Side-chain replacements in an antibody Fv directed at IscA

Target, the Fe-S cluster assembly iron-binding protein IscA from Pseudonocardiaceae: MLALTETAAEAISNILETNEMPEGSGLRIAATPNMAEEGLELSVAPNPAADDTVLEGGGAVIFLEPMAASALDDKVLDVERIPENESDGSGDEYRFAITPQSELQG

Starting Fv: VH: EVQLVQSGAEVKKPGESLKISCKGSGYTFNSNSIGWVRQMPGKGLEWMGIINLLFRTKRYSPSFQGQVTISADKSITTAYLQWSSLKASDTAMYYCARRPNLGDTSGFDLWGQGTLVTVSS VL: DIVMTQTPLSSPVTLGQPASISCRSSQSLVSSFGKNYLSWLQQRPGQPPRLLIYEASNRFSGVPDRFSGSGAGTDFTLKISRVEAEDVGVYYCMQTYQRPYTFGGGTKVEIK

Co-folded model of the target and the binder:
Amino acid sequence: MLALTETAAEAISNILETNEMPEGSGLRIAATPNMAEEGLELSVAPNPAADDTVLEGGGAVIFLEPMAASALDDKVLDVERIPENESDGSGDEYRFAITPQSELQG
Amino acid sequence: EVQLVQSGAEVKKPGESLKISCKGSGYTFNSNSIGWVRQMPGKGLEWMGIINLLFRTKRYSPSFQGQVTISADKSITTAYLQWSSLKASDTAMYYCARRPNLGDTSGFDLWGQGTLVTVSS
Amino acid sequence: DIVMTQTPLSSPVTLGQPASISCRSSQSLVSSFGKNYLSWLQQRPGQPPRLLIYEASNRFSGVPDRFSGSGAGTDFTLKISRVEAEDVGVYYCMQTYQRPYTFGGGTKVEIK
Repeated sequence: MLALTETAAEAISNILETNEMPEGSGLRIAATPNMAEEGLELSVAPNPAADDTVLEGGGAVIFLEPMAASALDDKVLDVERIPENESDGSGDEYRFAITPQSELQG
Repeated sequence: EVQLVQSGAEVKKPGESLKISCKGSGYTFNSNSIGWVRQMPGKGLEWMGIINLLFRTKRYSPSFQGQVTISADKSITTAYLQWSSLKASDTAMYYCARRPNLGDTSGFDLWGQGTLVTVSS
Repeated sequence: DIVMTQTPLSSPVTLGQPASISCRSSQSLVSSFGKNYLSWLQQRPGQPPRLLIYEASNRFSGVPDRFSGSGAGTDFTLKISRVEAEDVGVYYCMQTYQRPYTFGGGTKVEIK
């Protein structure tokens, strides 16, 4: 099962709030055929698809497409906040990372 | 088909305004980023700025801050690059390119075909 | 600003022979997660750029296995094991670690 850091859960909540998504919304992770090595895509969604796995933790809601759920089963979703030098009034930006759950695998 | 399709070539005079477009299709446009890249004739690539539709942010290269405006219309999955007053030195090829928010180490993984802008007296 | 220094400027190569392109950044491109924010792009004559390599060494989907990337931190290399006619074009490294994002000056690969 995909795990979330506290920082990632906070970022996801902020993203959903910034996008003014209705209650029950989540951040969706799904397969995409022409992406980087993992072939996964991140989006906001108002509700899960019929076959999505729904994860909740730390106030964050994530929907996983079946292929994404399988690919991320032993992974952690983490985030690094990107520092800002400009005062343009823009919101926060994040750098997402997928890392192994090394503690459970030894 | 996953693609970025840009508006057609433009021939303009100095001082005129211009807005060129980049329409994304076949992927979740509103949850990704679109960057703009300039290529002057016979020269290399220069990053101009980026709009991140997931975080709802805009960022410009210092060289282009105040020179152009980047925007998007989510309802028609289209990003824009705009000049209020063109200069002859704006003559270049302009590309839009997508940057994913997950797997952002890929940088810009999908590129438009380019829009040639010619500015001459 | 991170300066990306790319060598050589031009790489004329006999068909079927290897080519090697170097890219150096003025500072480390490694995130706190250990990822290198270095990409290699190919621009064929008259075409838009296309992604070849990401994370310094990972081939993007649909890119032939004759293309390989290596390196970490500040020193990176793109290799073409056997140059084909379709490989003619300009190759750019690009960092997306820190804004403003910056490109190397480009390396023109051509058949001699």

Binder residues carry the prefix H: (heavy) or L: (light), target residues carry none, and numbering is sequential along each chain. All structures and effects on binding were computed, so they are plausible estimates rather than measurements.

In the starting complex, H:Leu54, H:Phe55 and H:Leu102 covered a hydrophobic patch that included Ile15, Leu42 and Phe96. The light chain lay against strand residues Asp78, Glu80 and Arg95, while H:Arg59 and L:Arg99 reached an acidic loop containing Glu84 and Glu93.

Round 1 put tyrosine in place of both H:Arg56 and L:Phe33, and the predicted grip on the target loosened greatly. The arginine had rested on Thr18 and Asn19, and the phenylalanine on Asp78, Val79, Glu80 and Ala97. The variant could not be placed reliably, leaving the cause unresolved.

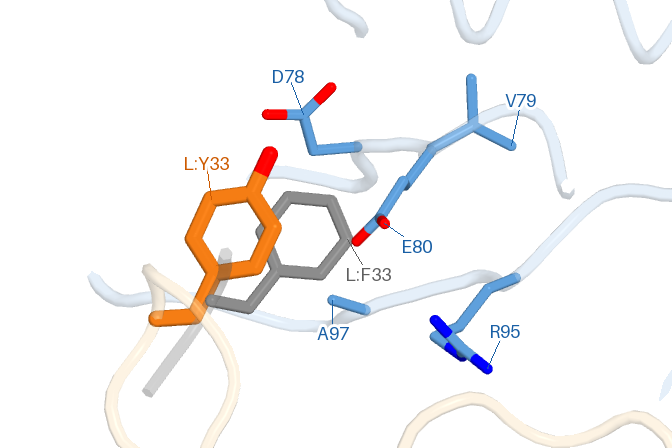
Tyrosine (orange) in place of L:Phe33 (gray), overlaid on the earlier pose near target residues Asp78, Val79 and Glu80 (blue). Each close-up shows one of several predicted models, with close polar atoms joined by dashes; the discussion ignores those that don't recur across predictions.

In round 2, asparagine in place of H:Phe55 and histidine in place of L:Ser32 were predicted to lower affinity sharply. The CDR-H2 ring had packed against Ile15, Glu93, Tyr94 and Phe96, and the serine had hydrogen-bonded to Glu80. No dependable pose emerged. Asparagine may have been too short and polar for this patch, although the histidine could also have been responsible.

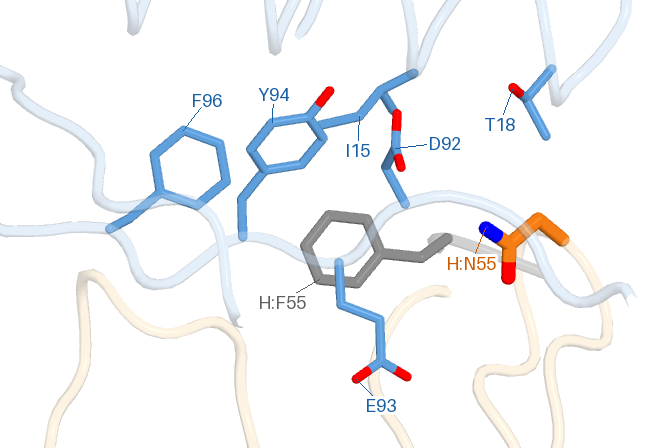
Asparagine in place of H:Phe55, overlaid on the earlier pose near Ile15, Tyr94 and Phe96.

The round 3 variant, with arginine in place of H:Leu54, methionine in place of L:Tyr54 and histidine in place of L:Asn58, was modelled as a severely compromised binder. Its position on the target was uncertain. Only the leucine had made steady contacts, including packing on Ile15 and Leu42, so a charge at that nonpolar surface was the likeliest problem.

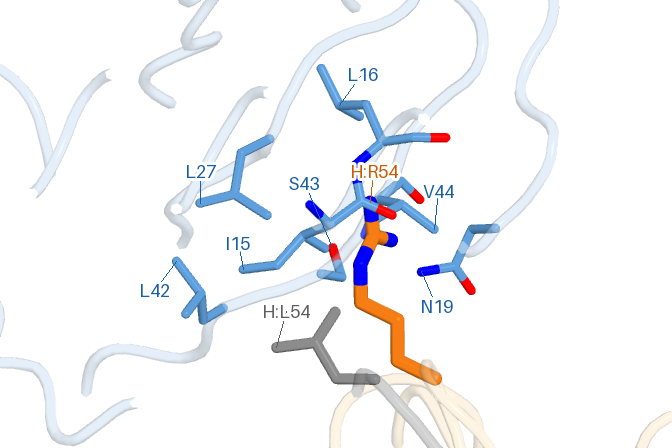
Arginine in place of H:Leu54, overlaid on the earlier pose near Ile15, Leu27 and Leu42.

Round 4 tested glutamine in place of H:Phe55, leucine in place of H:Asn101 and aspartate in place of L:Thr96, which seemed to help predicted binding greatly. The glutamine kept the packing on Ile15 and Tyr94 and added a hydrogen bond to the Tyr94 backbone, which a phenyl ring cannot supply. L:Asp96 turned a glancing contact with Arg95 into a hydrogen bond through its own backbone, while H:Leu101, like the asparagine, only grazed Leu42 and Phe96. Elsewhere, H:Asn52 bonded to Glu93 and H:Arg98 paired with Glu37. The credit could not be divided, and all three replacements were carried forward as the current lead.

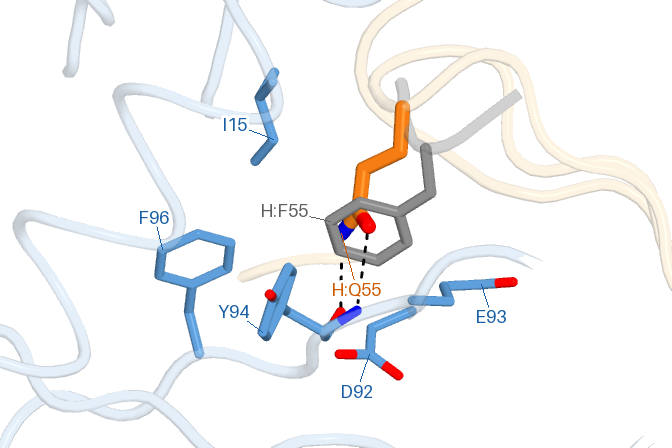
Glutamine in place of H:Phe55, with Ile15, Glu93, Tyr94 and Phe96.

In round 5, aspartate in place of H:Leu54, asparagine in place of H:Gln55 and leucine in place of L:Pro100 amounted to a large loss in predicted binding. H:Leu54 had been lying on Leu27, Leu42 and Ser43, whereas the proline only brushed Asn85. No reliable pose was obtained, but a carboxylate beside the target's leucines and a shorter amide reaching for Tyr94 were both plausible causes.

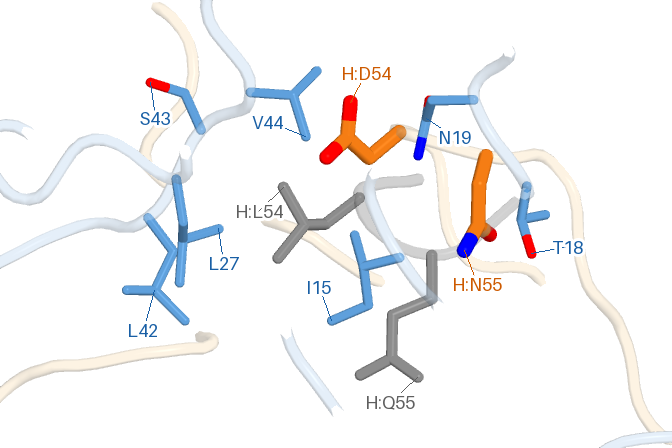
Aspartate in place of H:Leu54 and asparagine in place of H:Gln55, overlaid on the earlier pose near Ile15, Asn19 and Leu42.

Round 6 introduced aspartate in place of H:Ser31 and valine in place of H:Gln55, and the modelled grip loosened. The aspartate preserved the serine's bond to the Leu42 backbone but set a negative charge beside Glu41. The valine left Ile15 and Tyr94 for Asn19, and H:Asn52 let go of Glu93. A short, branched side chain apparently lacked the glutamine's reach.

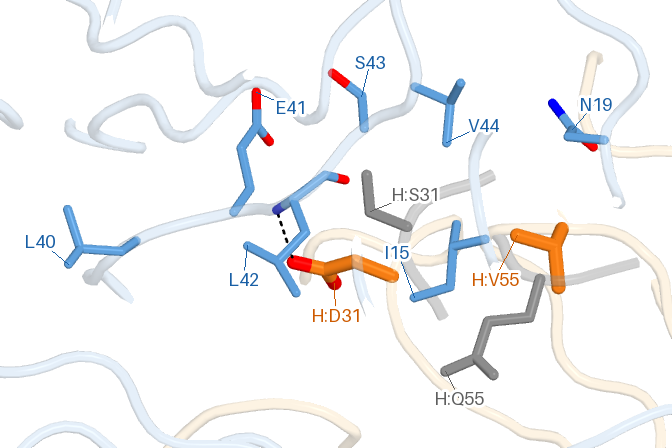
Valine in place of H:Gln55 and aspartate in place of H:Ser31, with Ile15, Asn19, Glu41 and Leu42.

By prediction, round 7's lysine in place of H:Arg56, serine in place of H:Leu102 and asparagine in place of L:Phe33 probably lowered affinity by a wide margin. The binder shifted, and none of the new residues held a steady contact. The arginine had touched Asn19, the leucine had covered Leu42, Phe96 and Ile98, and the phenylalanine had spanned the strands around Val79 and Ala97. Removing two large nonpolar groups together may have unseated the Fv.

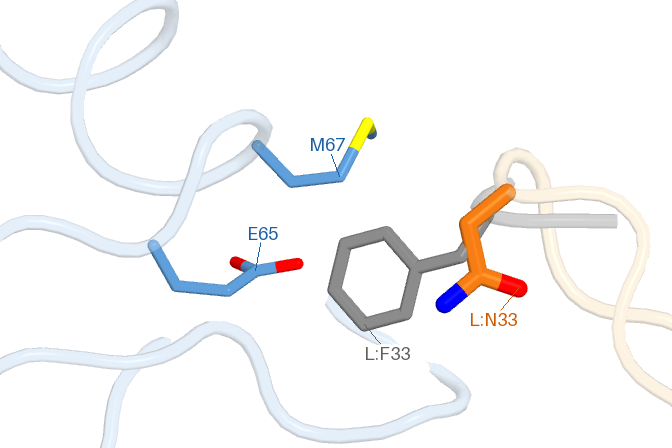
Asparagine in place of L:Phe33, with the earlier binder overlaid on the new pose near Glu65 and Met67.

The round 8 variant, with valine in place of H:Ser31, arginine in place of H:Gln55 and tyrosine in place of H:Thr57, behaved as a much weaker binder in the prediction. All three still packed on the target, but the respective hydrogen bonds to the Leu42 backbone, the Tyr94 backbone and Glu93 disappeared. H:Asn52 also lost Glu93, and H:Leu54 lost Leu42. Bulk seemed a poor substitute for this set of polar contacts.

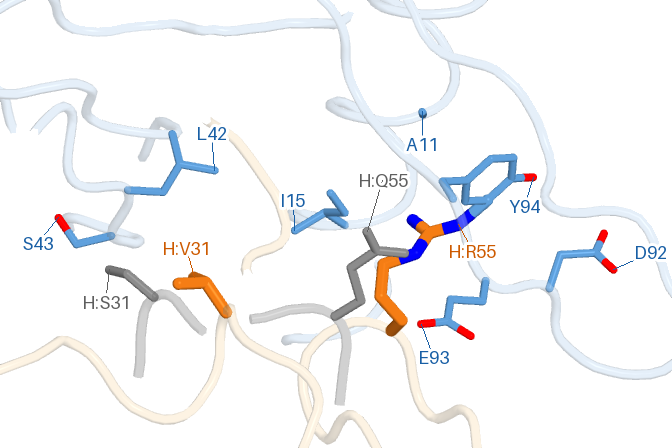
Arginine in place of H:Gln55 and valine in place of H:Ser31, with Ile15, Leu42 and Tyr94.

Round 9 tested glycine in place of H:Ser31 and arginine in place of L:Ser32, which seemed neutral for computed binding. The glycine gave up the packing on Glu41 and the bond to Leu42, while the arginine exchanged hydrogen bonds with Glu80 for a salt bridge with Asp78. Gains and losses may have cancelled, and the current lead was retained.

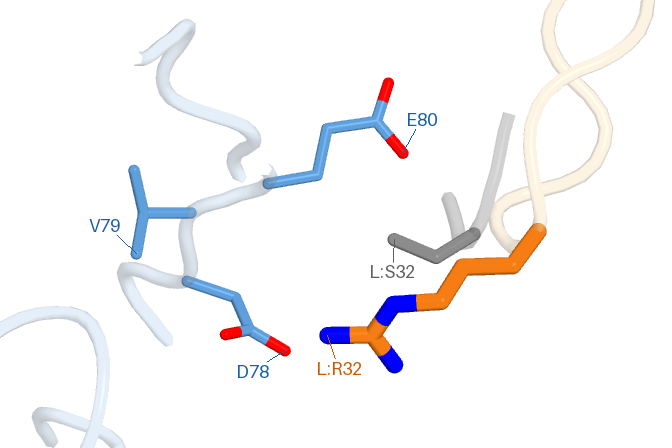
Arginine in place of L:Ser32, with Asp78, Val79 and Glu80.

In round 10, arginine in place of L:Phe33, phenylalanine in place of L:Tyr97 and tryptophan in place of L:Tyr101 came out about even in predicted binding. The arginine covered less of the strands than the ring had but formed a salt bridge with Asp78, while neighbouring L:Ser32 lost its bonds to Glu80. Both CDR-L3 replacements reproduced the earlier contacts. None was kept.

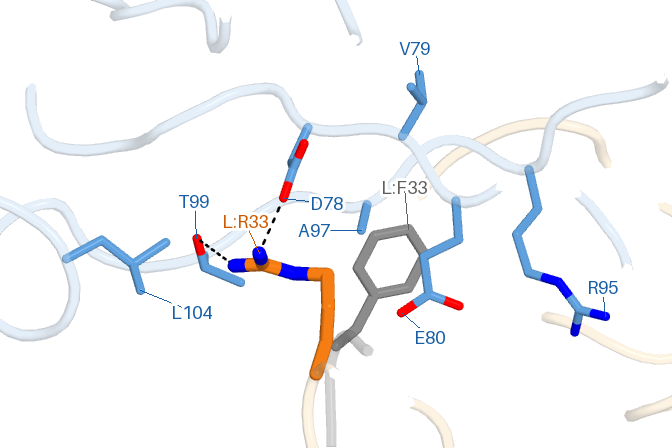
Arginine in place of L:Phe33, with Asp78, Glu80, Arg95 and Ala97.

Round 11 put serine in place of H:Arg56 and arginine in place of L:Tyr37, leaving the predicted grip about as it was. The serine hydrogen-bonded to Asn19, where the longer side chain had only packed. L:Arg37 still lay on Arg95, now pairing like charges, a cost that new CDR-H2 bonds to the acidic loop may have offset. The current lead stood.

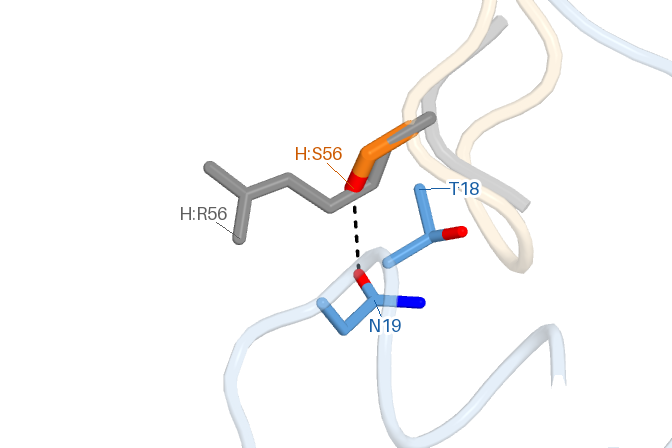
Serine in place of H:Arg56, with Thr18 and Asn19.

In round 12, threonine in place of L:Ser32 and phenylalanine in place of L:Tyr97 were predicted to leave affinity essentially unaltered. The threonine retained the bonds to Glu80 and added packing there. The phenylalanine still rested on Pro83 and bonded to Arg95 through its backbone, suggesting that the tyrosine hydroxyl contributed little. Neither was adopted.

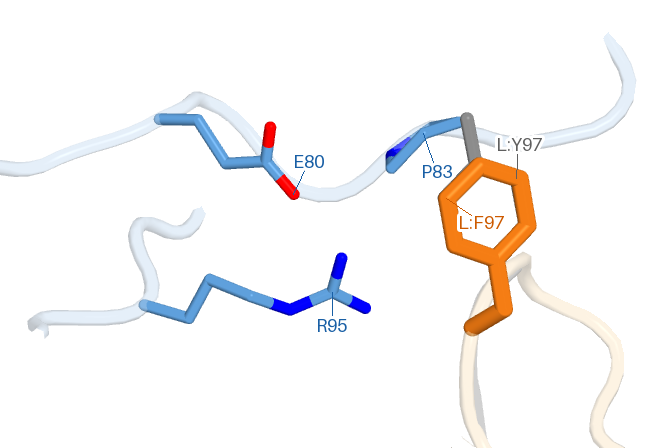
Phenylalanine in place of L:Tyr97, with Glu80, Pro83 and Arg95.

The round 13 variant, with tryptophan in place of H:Gln55, threonine in place of H:Arg56 and methionine in place of L:Tyr97, was modelled as roughly equivalent to the current lead and was not kept. The tryptophan lost the bond to Tyr94 but covered Phe96 as well as Ile15 and Tyr94. The threonine released Asn19, and the methionine maintained the tyrosine's contacts. Broader packing, or new backbone bonds from H:Gly26 to Ala36 and Glu37, may have made up the losses.

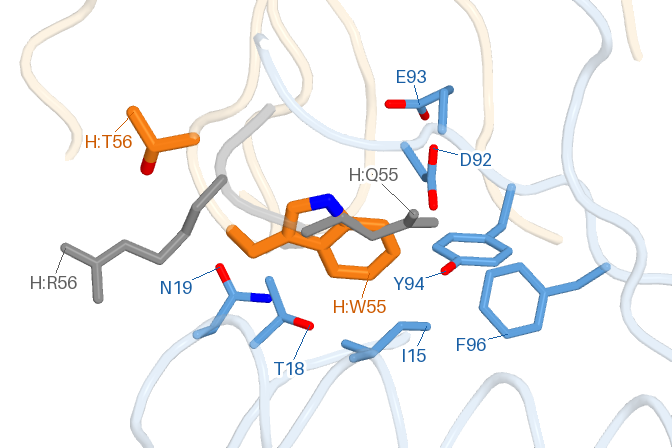
Tryptophan in place of H:Gln55 and threonine in place of H:Arg56, with Ile15, Asn19, Tyr94 and Phe96.

Round 14 tested threonine in place of H:Asn30, serine in place of H:Arg56 and glutamate in place of H:Arg99, which seemed to help predicted binding. Two previously idle positions engaged, as H:Thr30 bonded to the Leu42 backbone and H:Glu99 formed a salt bridge with Arg95. The charge reversal in CDR-H3 plausibly suited this basic residue within an otherwise acidic site, although its effect was not isolated. H:Ser56 made no lasting contact, and H:Thr28 lost its bond to Glu41. The variant became the current lead.

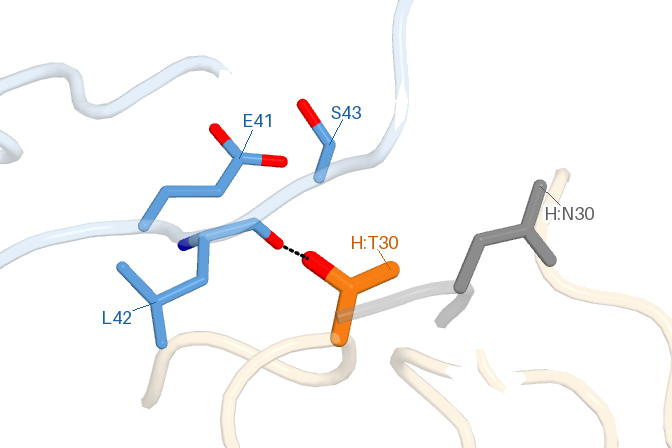
Threonine in place of H:Asn30, with Glu41, Leu42 and Ser43.

In round 15, methionine in place of H:Ser31, lysine in place of H:Asn52 and asparagine in place of L:Phe33 counted as a loss for predicted binding. The methionine offered only packing where the serine had bonded to the Leu40 and Leu42 backbones. The lysine lost the hydrogen bond to Glu93 and, despite its charge, formed no salt bridge. L:Asn33 bonded to Glu80 but gave up the ring's packing along that strand.

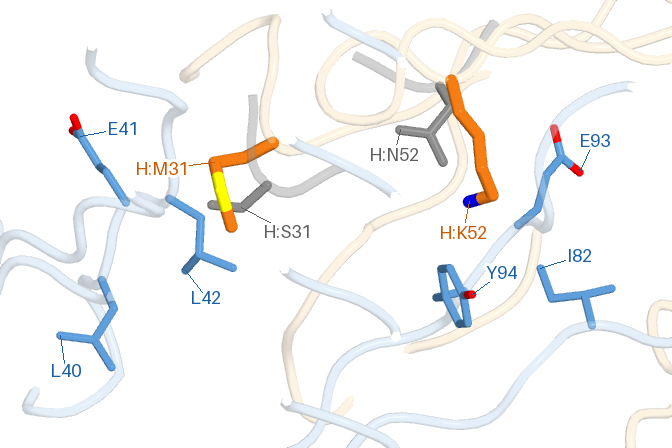
Methionine in place of H:Ser31 and lysine in place of H:Asn52, with Leu40, Glu41, Leu42 and Glu93.

In round 16, phenylalanine in place of both H:Gln55 and L:Tyr97, with aspartate in place of L:Ser31, lowered the expected affinity steeply. H:Phe55 packed on Ile15 and Phe96 but could not reproduce the glutamine's bonds to the Asp92 and Tyr94 backbones. The aspartate turned a hydrogen bond with Glu80 into a probable repulsion, and L:Phe97 only skimmed Pro83. H:Asn52 and H:Thr57 also lost their bonds to Glu93, so several causes were possible.

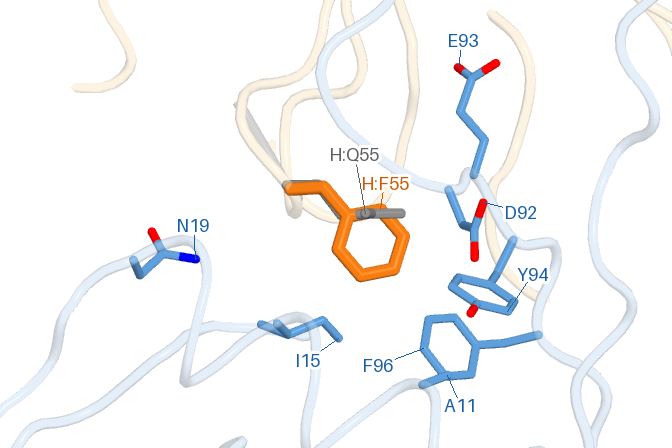
Phenylalanine in place of H:Gln55, with Ile15, Asp92, Tyr94 and Phe96.

Round 17 introduced serine in place of H:Thr28 and arginine in place of L:Phe33, and the predicted grip tightened. The threonine had only packed on Thr32 and Glu41, whereas the serine hydrogen-bonded to Glu41. The arginine left Val79, stayed on Glu80 and formed a salt bridge with Asp78. That bridge had accompanied a neutral result in round 10, so the gain may have depended on the serine or on the altered background. Both replacements were kept.

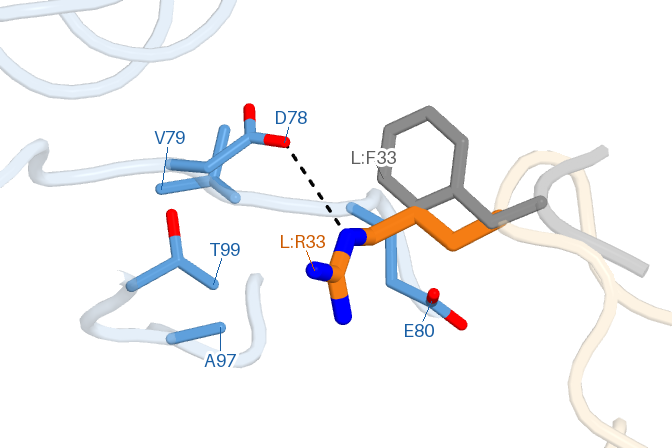
Arginine in place of L:Phe33, with Asp78, Val79 and Glu80.

The best design combined the replacements of rounds 4, 14 and 17. It was predicted to bind far better than the start, with a confidently modelled interface.

Final Fv: VH: EVQLVQSGAEVKKPGESLKISCKGSGYSFTSNSIGWVRQMPGKGLEWMGIINLLQSTKRYSPSFQGQVTISADKSITTAYLQWSSLKASDTAMYYCAREPLLGDTSGFDLWGQGTLVTVSS VL: DIVMTQTPLSSPVTLGQPASISCRSSQSLVSSRGKNYLSWLQQRPGQPPRLLIYEASNRFSGVPDRFSGSGAGTDFTLKISRVEAEDVGVYYCMQDYQRPYTFGGGTKVEIK

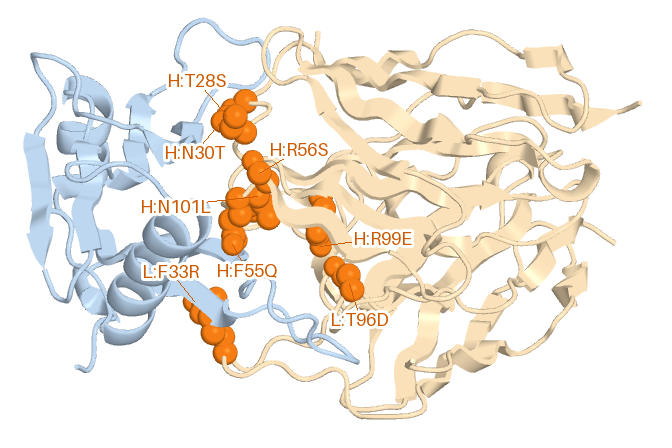
The final complex, with the target pale blue, the binder pale orange and side chains that differ from the start as orange spheres.

Overall, the predictions favored a nonpolar centre ringed by hydrogen bonds and complementary charges, although no replacement was tested alone. H:Leu54 and H:Leu102 covered the patch around Leu42 and Phe96. H:Gln55 combined packing on Ile15 with bonds to the target backbone, and tryptophan was the only alternative in a variant that kept pace. Small hydroxyl side chains at H:28, H:30 and H:31 suited Glu41 and the Leu42 backbone, as did H:Thr57 at Glu93 and L:Ser31 at Glu80. Arginines at H:59, H:98, L:33 and L:99 met the target's acids, while H:Glu99 met Arg95. H:56 tolerated small polar residues, and L:97 could accept other large nonpolar ones.

The predictions disfavored variants with a charge at H:54, asparagine, valine or arginine at H:55, or small polar residues at H:102 and L:33. They likewise went against an acid beside Glu80 and against trading several hydrogen bonds at once for bulk.